User: How does a nanobody grip a patch of strands and loops where greasy side chains sit among charges and exposed backbone? The target is a low-complexity protein from Deltaproteobacteria, possibly just one domain of it.

Target sequence: MAELNKDKFEEMVRNGEITPNVSLNGLDLRESNLRSAFLVGANMSGSKLQNSNLACANLESADLEGADLRGCNLSYTSFRNANLKNANLKKAYFEYTDFRGANLQGTNFEDTSGQKIV

Starting nanobody: QVQLVESGGGLVQPRGSLRLSCAASGFDIGDYLVSWYRQAPGKEREMVSTIIVATGVTNYSDSVKGRFTISRDNAKNTVYLHMNSLKPEDTAVYYCNANTERGTPWGQGTQVTVSS

Modelled complex:
């Protein structure tokens, strides 16, 4: 897990090789293309995801506590039942982004934009 | 003209209660996040609470959790902050904001003062 890097992980996402509950916590994924990624139950606590494309990604039940999601494209992203406690979503873009059941305690939504947020 | 106007602040005794209102004009709050922020003299603006208006999903900063409740009334295009068990540390100017595609300017806010 800790031996993963951005390029390897993006390749796994592109190839459909990610299984539920993958452990990625603390991983540096800044500016990654993770469009449509299957990340259900992923442990991404403390991950650096600034300016990444997570459009259409499924992050249901993922642990994103303390993750840095600043500037991410979160269009059509599912955070259903995800843990976003203390996550930083400053400047993120939302469109049809689904937060139902998510833990948003302490989550930073400053300067975000978008619409149709559920 | 997209605008949010804060109201309902005032002077209150410790352990008292207030309800702040955030009235929107020029857009429908039902499509957005609406957040309350506060800024005490000499301090940076900090997030207090957020509501996803369509679903009613909410969050709170640790400093206010259990004491403050954010709510909405879509018919009045308004979000409220119900503040209970107020402490001198809650003294600040309170602002609301909804970050639309085109932004919403920060208003003048509403002053809340909790006597010491």
């Amino acid at each position: 897990m800790a031996e993963l890097n951005k390029d390897k992980f993006e390749e796994m996402v592109r190839n459909g090789e990610i299984t539920p509950n993958v452990s990625l916590n603390g991983l540096d994924l800044r500016e990654s293309n993770l469009r449509s990624a299957f990340l259900v139950g992923a442990n991404m606590s403390g991950s650096k995801l600034q300016n990444s494309n997570l459009a259409c990604a499924n992050l249901e039940s993922a642990d994103l506590e303390g993750a840095d999601l600043r500037g991410c494209n979160l269009s059509y992203t599912s955070f259903r039942n995800a843990n976003l406690k203390n996550a930083n979503l400053k400047k993120a873009y939302f469109e049809y982004t689904d937060f139902r059941g998510a833990n948003l305690q302490g989550t930073n939504f400053e300067d975000t934009s978008g619409q149709k947020i559920v | 003209q997209v605008q949010l106007v804060e109201s309902g602040g005032g002077l209150v005794q410790p352990r008292g209660s207030l309800r702040l209102s955030c009235a929107a004009s020029g857009f429908d709050i039902g499509d957005y996040l609406v957040s309350w922020y506060r800024q005490a003299p000499g301090k940076e603006r900090e997030m207090v609470s957020t509501i996803i208006v369509a679903t009613g999903v909410t969050n709170y900063s640790d400093s206010v959790k259990g004491r403050f409740t954010i709510s909405r009334d879509n018919a009045k295009n308004t979000v409220y902050l119900h503040m209970n068990s107020l402490k001198p540390e809650d003294t600040a100017v309170y602002y609301c904001n909804a970050n639309t595609e085109r932004g919403t300017p920060w208003g003048q806010g509403t002053q809340v003062t909790v006597s010491s």

Expert: It has to cover the nonpolar surface while offering partners to the polar groups it takes away from water. Every structure here is a computed model, and every binding outcome a prediction drawn from it. Numbering runs sequentially along each chain, without an antibody scheme. Each edit changes the binder and is judged against the current lead, initially the starting nanobody.

User: What does N59K do in CDR2?

Expert: Predicted binding is sharply reduced. The binder's Asn59 lies against target Leu104 and hydrogen-bonds to the backbone of target Leu104 and Thr107. With lysine, the model finds no reliable docking arrangement. A long, charged side chain may be hard to accommodate against this loop.

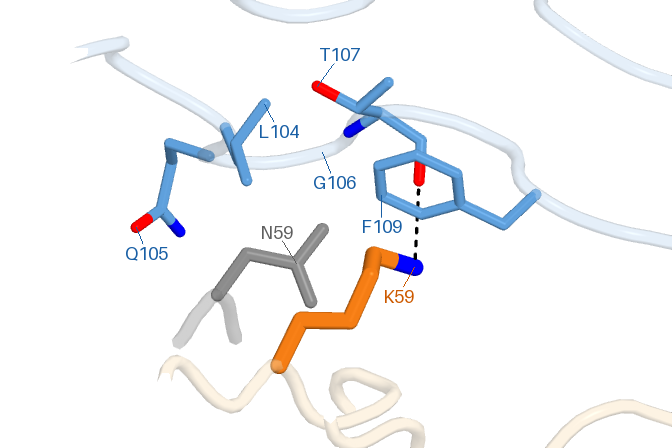
N59K is shown near target Leu104 and Thr107, with the old side chain gray, the new one orange and target residues blue. The close-ups each come from a single predicted structure, whose polar contacts are dashed; the text goes by what most predictions agree on, which may be fewer bonds.

User: And D31L, in CDR1?

Expert: Predicted binding is essentially unchanged. Leucine gives up the salt bridge from the binder's Asp31 to target Lys116, but keeps the packing and backbone hydrogen bond with that lysine. The charge pair seems dispensable, so the lead stays as it is.

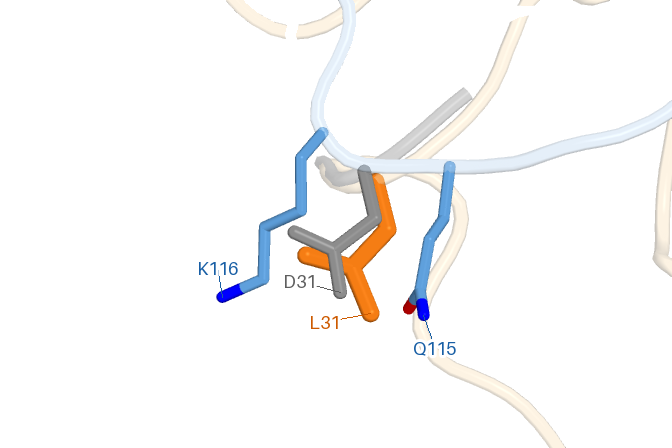
D31L is shown beside target Gln115 and Lys116.

User: What about N59F?

Expert: By the model, it is about as likely to bind as the lead, and is not kept. The ring trades asparagine's hydrogen bonds for packing on target Asn103, Leu104 and Gln105. Elsewhere, the binder's CDR1 loses contacts while its CDR3 gains backbone bonds to target Gly114 and its Arg45 pairs with target Glu110. Since a ring is tolerated, lysine's problem is probably charge more than size.

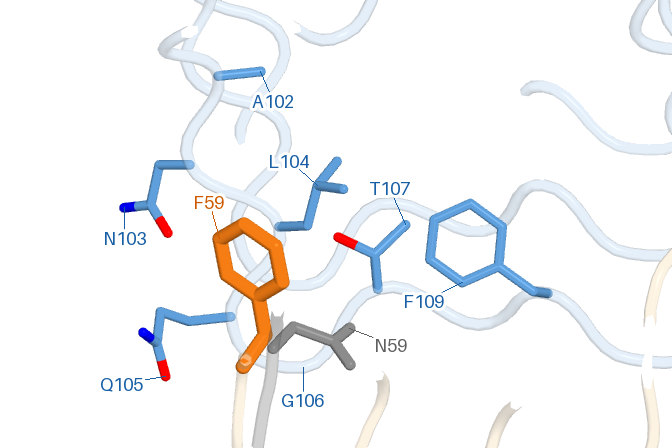
N59F is shown against target Asn103, Leu104 and Gln105.

User: How does D31S/I52V/T55N fare?

Expert: This variant is less likely to bind, by the model, and has no dependable pose. In the lead's CDR2, Ile52 rests on target Phe99, Ile117 and Val118, and Thr55 on target Arg100 and Val118. Valine might leave that greasy patch underfilled, but with binder positions 31 and 55 also changed, no single edit can be blamed.

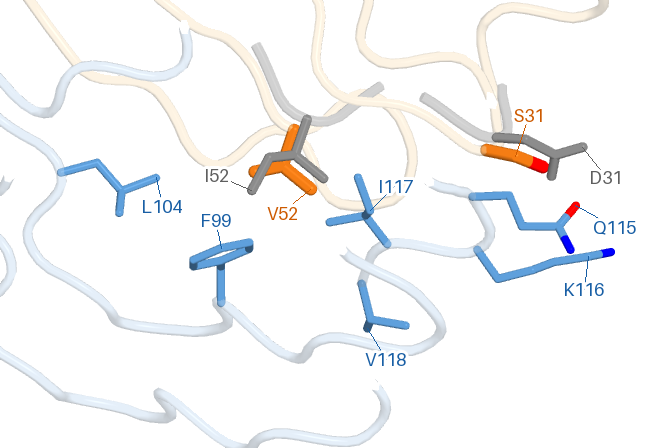
I52V and D31S are shown with target Phe99, Lys116, Ile117 and Val118.

User: And D31E/Y32E/V57F?

Expert: Predicted binding falls steeply, and no convincing complex forms. The edits lengthen the acid facing target Lys116, replace a ring lying on target Gly114 and Gln115 with another acid, and add bulk where the binder's Val57 only grazes target Leu104. Their effects cannot be separated.

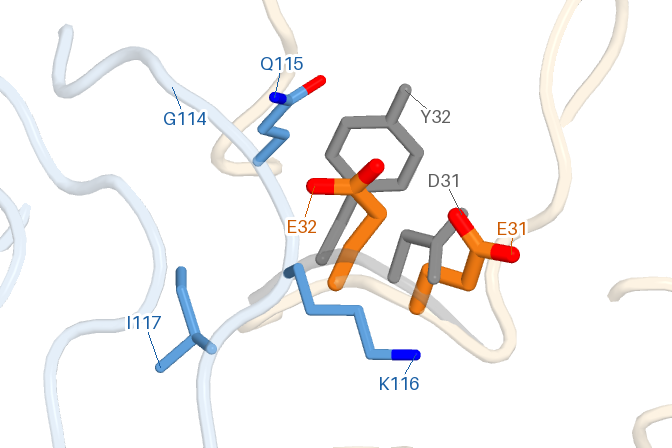
D31E and Y32E are shown near target Gly114, Gln115 and Lys116.

User: What happens with Y32F?

Expert: The prediction hardly moves. Phenylalanine covers target Gly114 and Gln115 just as tyrosine does, suggesting that this CDR1 position uses the ring and has little need of the hydroxyl. The lead keeps Tyr32.

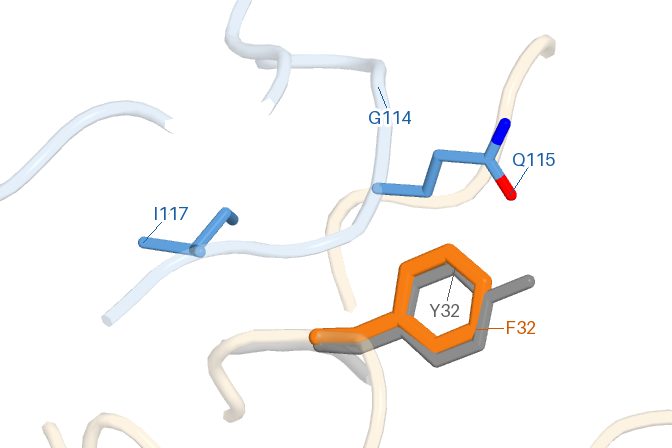
Y32F is shown beside target Gly114 and Gln115.

User: What does N99D do in CDR3?

Expert: The model makes it far less likely to bind. The binder's Asn99 hydrogen-bonds to the backbone of target Phe109 and Thr112 and touches target Asp111. Aspartate has nearly the same shape, yet yields no trustworthy pose. It cannot donate a hydrogen bond and brings negative charge near a target acid, either of which could hurt.

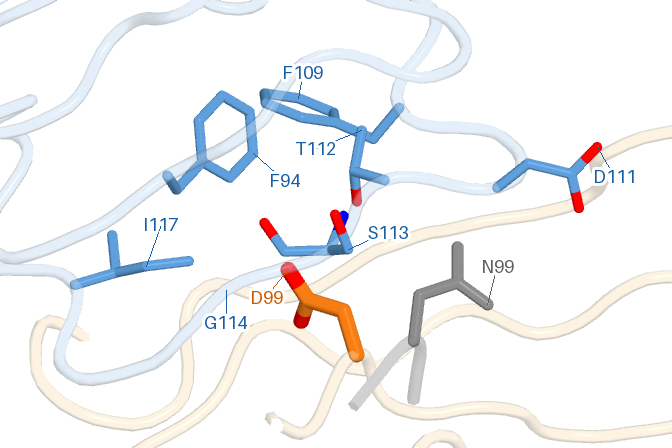
N99D is shown among target Phe109, Asp111 and Thr112.

User: And N99H?

Expert: Predicted binding is improved, making this the current lead. Histidine keeps the hydrogen bond to target Phe109's backbone, now packs against that residue, bonds to target Thr112 and adds a backbone bond to target Gly114. The binder's Met47 also reaches target Glu110, though its Asp62 lets go of target Gln105. A polar ring plausibly helps by combining packing with hydrogen bonding.

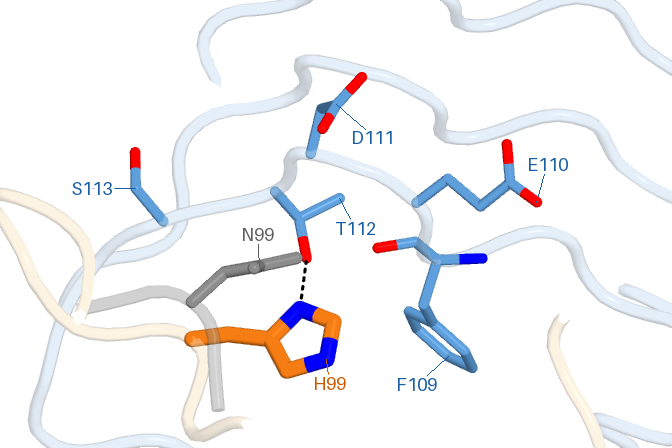
N99H is shown with target Phe109, Asp111 and Thr112.

User: Still in CDR3, what about H99T/E101D/T104N?

Expert: It is more likely to bind, by the model, and becomes the current lead. The binder's Thr99 nestles against target Phe94, Thr112 and Ser113, hydrogen-bonding to Thr112. Its Asp101 makes a backbone bond to target Gly114, where glutamate only packed. Its Asn104 bonds to target Asp111's backbone, where threonine had no lasting contact. The binder's Leu33 loses some packing, while its Arg45 and Asp62 engage target Glu110 and Gln105. This comparison credits only the three edits together.

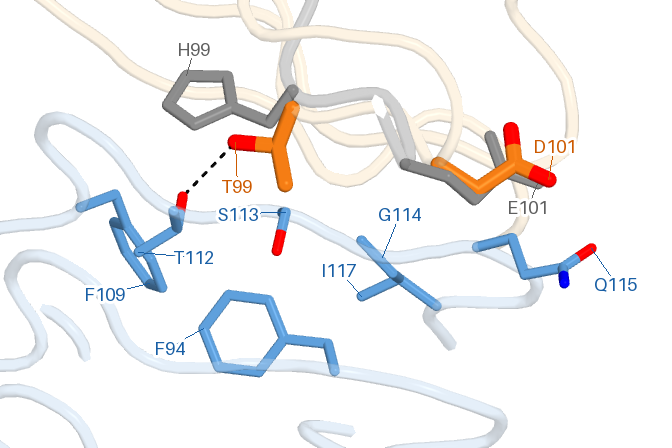
H99T and E101D are shown near target Phe94, Thr112, Ser113 and Gly114.

User: What does T55S do in CDR2?

Expert: Predicted binding improves, and Ser55 joins the current lead. Serine still touches target Arg100 and Val118, but lacks the hydrogen bond that the previous lead's threonine makes to Val118's backbone. The contacts do not explain the gain.

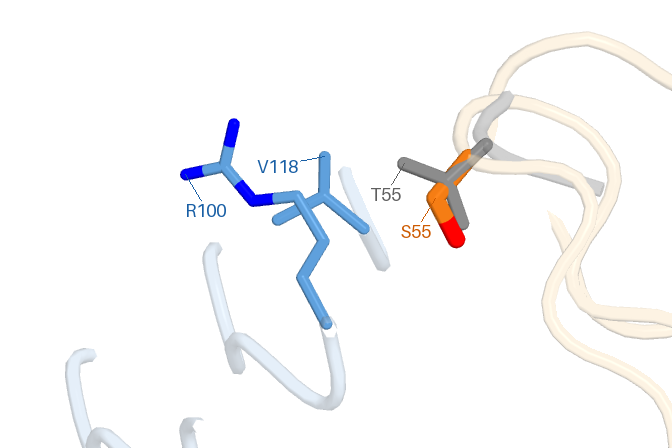
T55S is shown beside target Arg100 and Val118.

User: And T99S?

Expert: Predicted binding is reduced. Serine still hydrogen-bonds to target Thr112 but loses threonine's packing on target Phe94 and Ser113. The binder's Leu33 now touches that phenylalanine, yet threonine's methyl group apparently fills the space better.

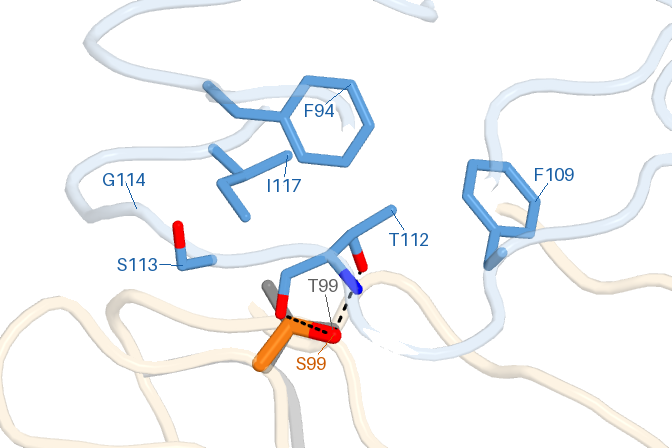
T99S is shown with target Phe94, Thr112 and Ser113.

User: How about T100H, next door?

Expert: The model rates it less likely to bind. The binder's Thr100 makes a backbone bond to target Gly114, whereas histidine only brushes target Ser113 and Gly114. Binder Thr99 also loses its bond to target Thr112, and binder Asp101 its hold on target Gly114 and Gln115. The larger side chain seems to shift the loop.

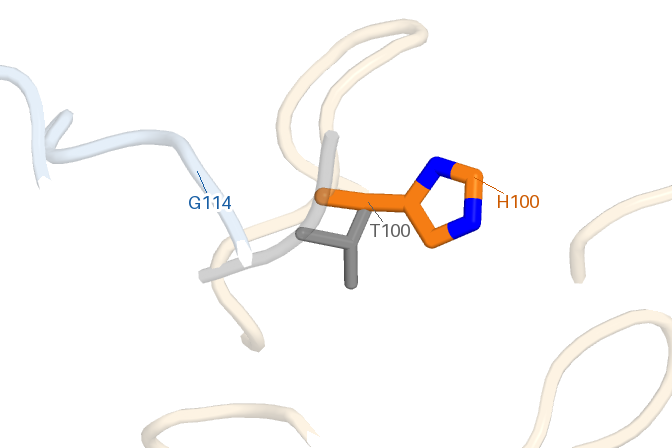
T100H is shown next to target Gly114.

User: What does T99H do in this lead?

Expert: Here predicted binding is reduced. Histidine hydrogen-bonds to target Phe109, Thr112 and Gly114, but gives up threonine's packing, including on target Phe94, and the binder's Thr100 loses its backbone bond to Gly114. So histidine beats asparagine in the starting design but trails threonine in this one, perhaps because a compact residue suits this loop better.

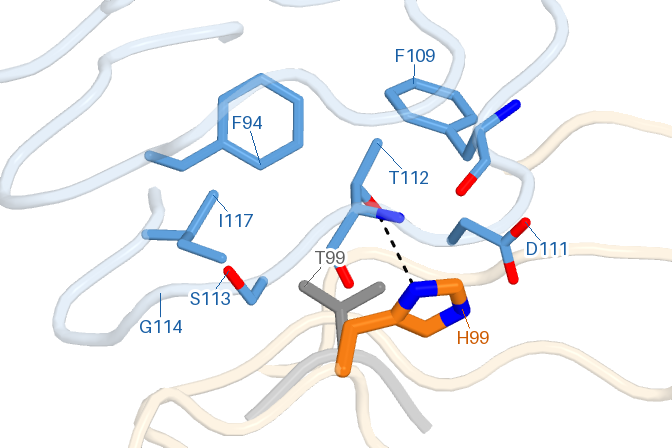
T99H is shown among target Phe94, Phe109, Thr112 and Gly114.

User: And V57Y, in CDR2?

Expert: Predicted binding is greatly reduced. The lead's Val57 sits on target Leu104, while tyrosine reaches instead to target Arg100 and Gly101, bonding to the glycine's backbone. The binder's Ser55 loses target Val118, and its Tyr60 loses a backbone bond to target Gln105. The ring probably pushes its neighbors out of place, which would also fit the earlier variant containing V57F.

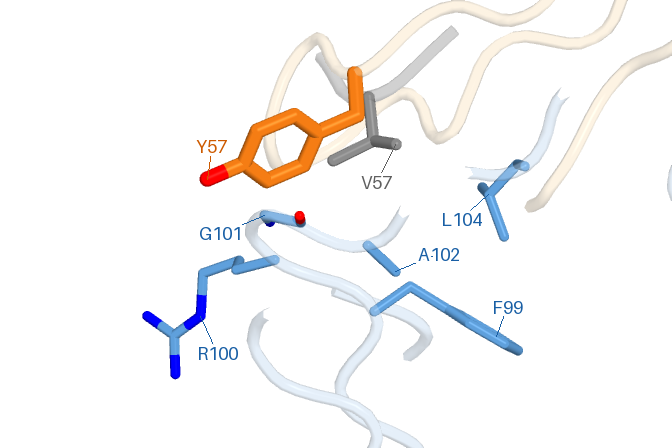
V57Y is shown near target Arg100, Gly101 and Leu104.

User: What happens with D101G?

Expert: It is much less likely to bind, by the model. The binder's Asp101 makes a backbone bond to target Gly114 and leans on target Gln115, but glycine holds no stable contact. Binder Thr100 loses Gly114 too, and binder Thr99 switches its hydrogen bonding from target Thr112 to Gly114. Glycine's flexibility may unsettle CDR3, showing how a backbone contact can depend on a side chain.

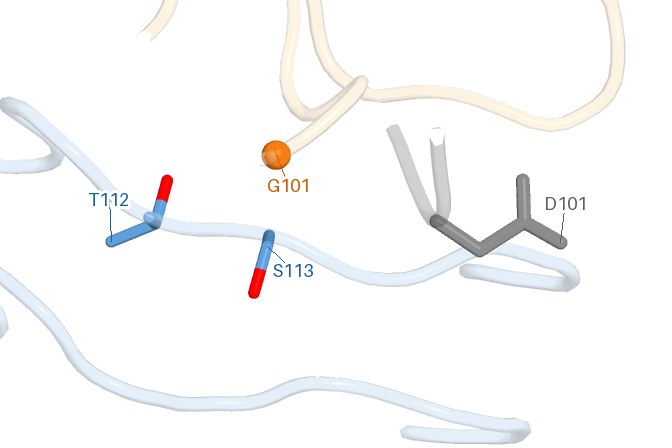
D101G is shown near target Thr112 and Ser113, with the old binder laid onto the new pose.

User: And Y32R?

Expert: Predicted binding drops. Where tyrosine packs on target Gly114 and Gln115, arginine hydrogen-bonds to both. Meanwhile the binder's Asp101 loses those same partners, and its Thr99 loses the bond to target Thr112. Arginine appears to compete with CDR3 for this strand.

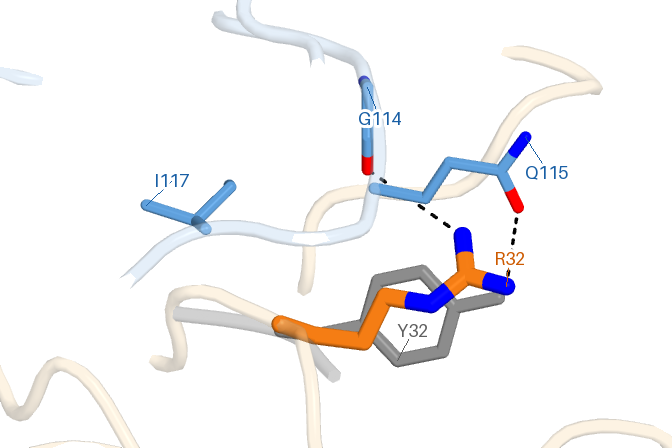
Y32R is shown beside target Gly114 and Gln115.

User: What about T99G?

Expert: This one is modelled as less likely to bind. Glycine gives up threonine's packing and its bond to target Thr112, making just a backbone bond to target Gly114, which the binder's Thr100 loses. The binder's Leu33 gains contact with target Phe94 and Ile117, apparently too little to replace the missing side chain.

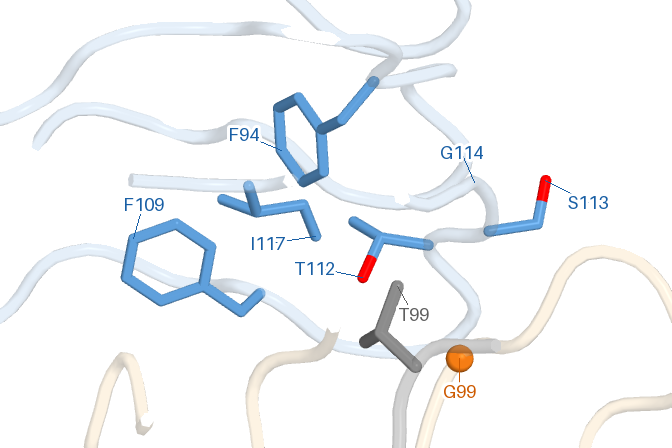
T99G is shown with target Phe94, Thr112 and Gly114.

User: And I52G/T99R/T100P?

Expert: Predicted binding is severely reduced, with no credible docked structure. Glycine removes the side chain covering target Phe99, Ile117 and Val118, arginine puts a long cation where threonine fits, and proline removes a backbone NH beside target Gly114. Any of these could contribute.

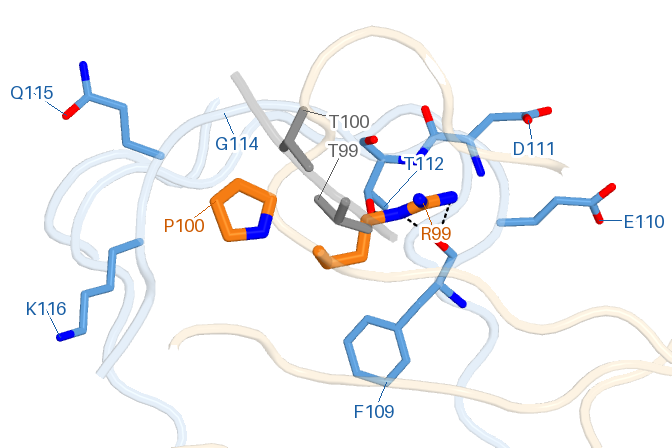
T99R and T100P are shown near target Thr112, Gly114 and Gln115.

User: Which design is best overall, and what does this target want?

Expert: The best carries T55S/N99T/E101D/T104N relative to the start. Its predicted binding is much improved, though confidence in the modelled interface is only moderate.

Final nanobody: QVQLVESGGGLVQPRGSLRLSCAASGFDIGDYLVSWYRQAPGKEREMVSTIIVASGVTNYSDSVKGRFTISRDNAKNTVYLHMNSLKPEDTAVYYCNATTDRGNPWGQGTQVTVSS

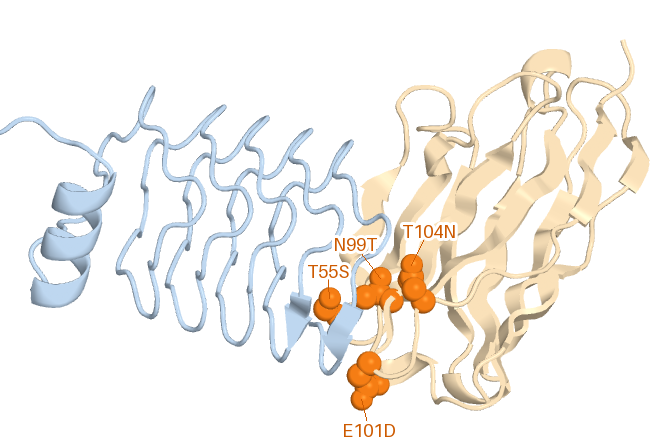
The whole final complex is shown with the target pale blue, the binder pale orange and side chains that differ from the start as orange spheres.

The predictions favor a CDR3 lying closely along the target from Thr112 to Gln115. Binder position 99 does best with threonine, which combines a hydroxyl for target Thr112 with packing on target Phe94. Binder Thr100 and Asp101 supply backbone bonds to target Gly114. Binder Asn104 comes along untested on its own, and its contact does not persist in the final model.

Around that loop, the favored design covers target Phe109 with binder Leu33 and Thr50, and target Phe99, Ile117 and Val118 with binder Ile52, though none of the three is edited alone. The binder does well with an aromatic ring at 32, serine at 55, compact valine at 57 and an uncharged residue at 59, while the salt bridge from 31 looks optional.

The models argue against lysine at binder position 59, aspartate at 99, arginine at 32, bulky rings at 57 or 100, and glycine at 99 or 101. Above all, they disfavor new hydrogen bonds that come at the cost of a neighbor's fit.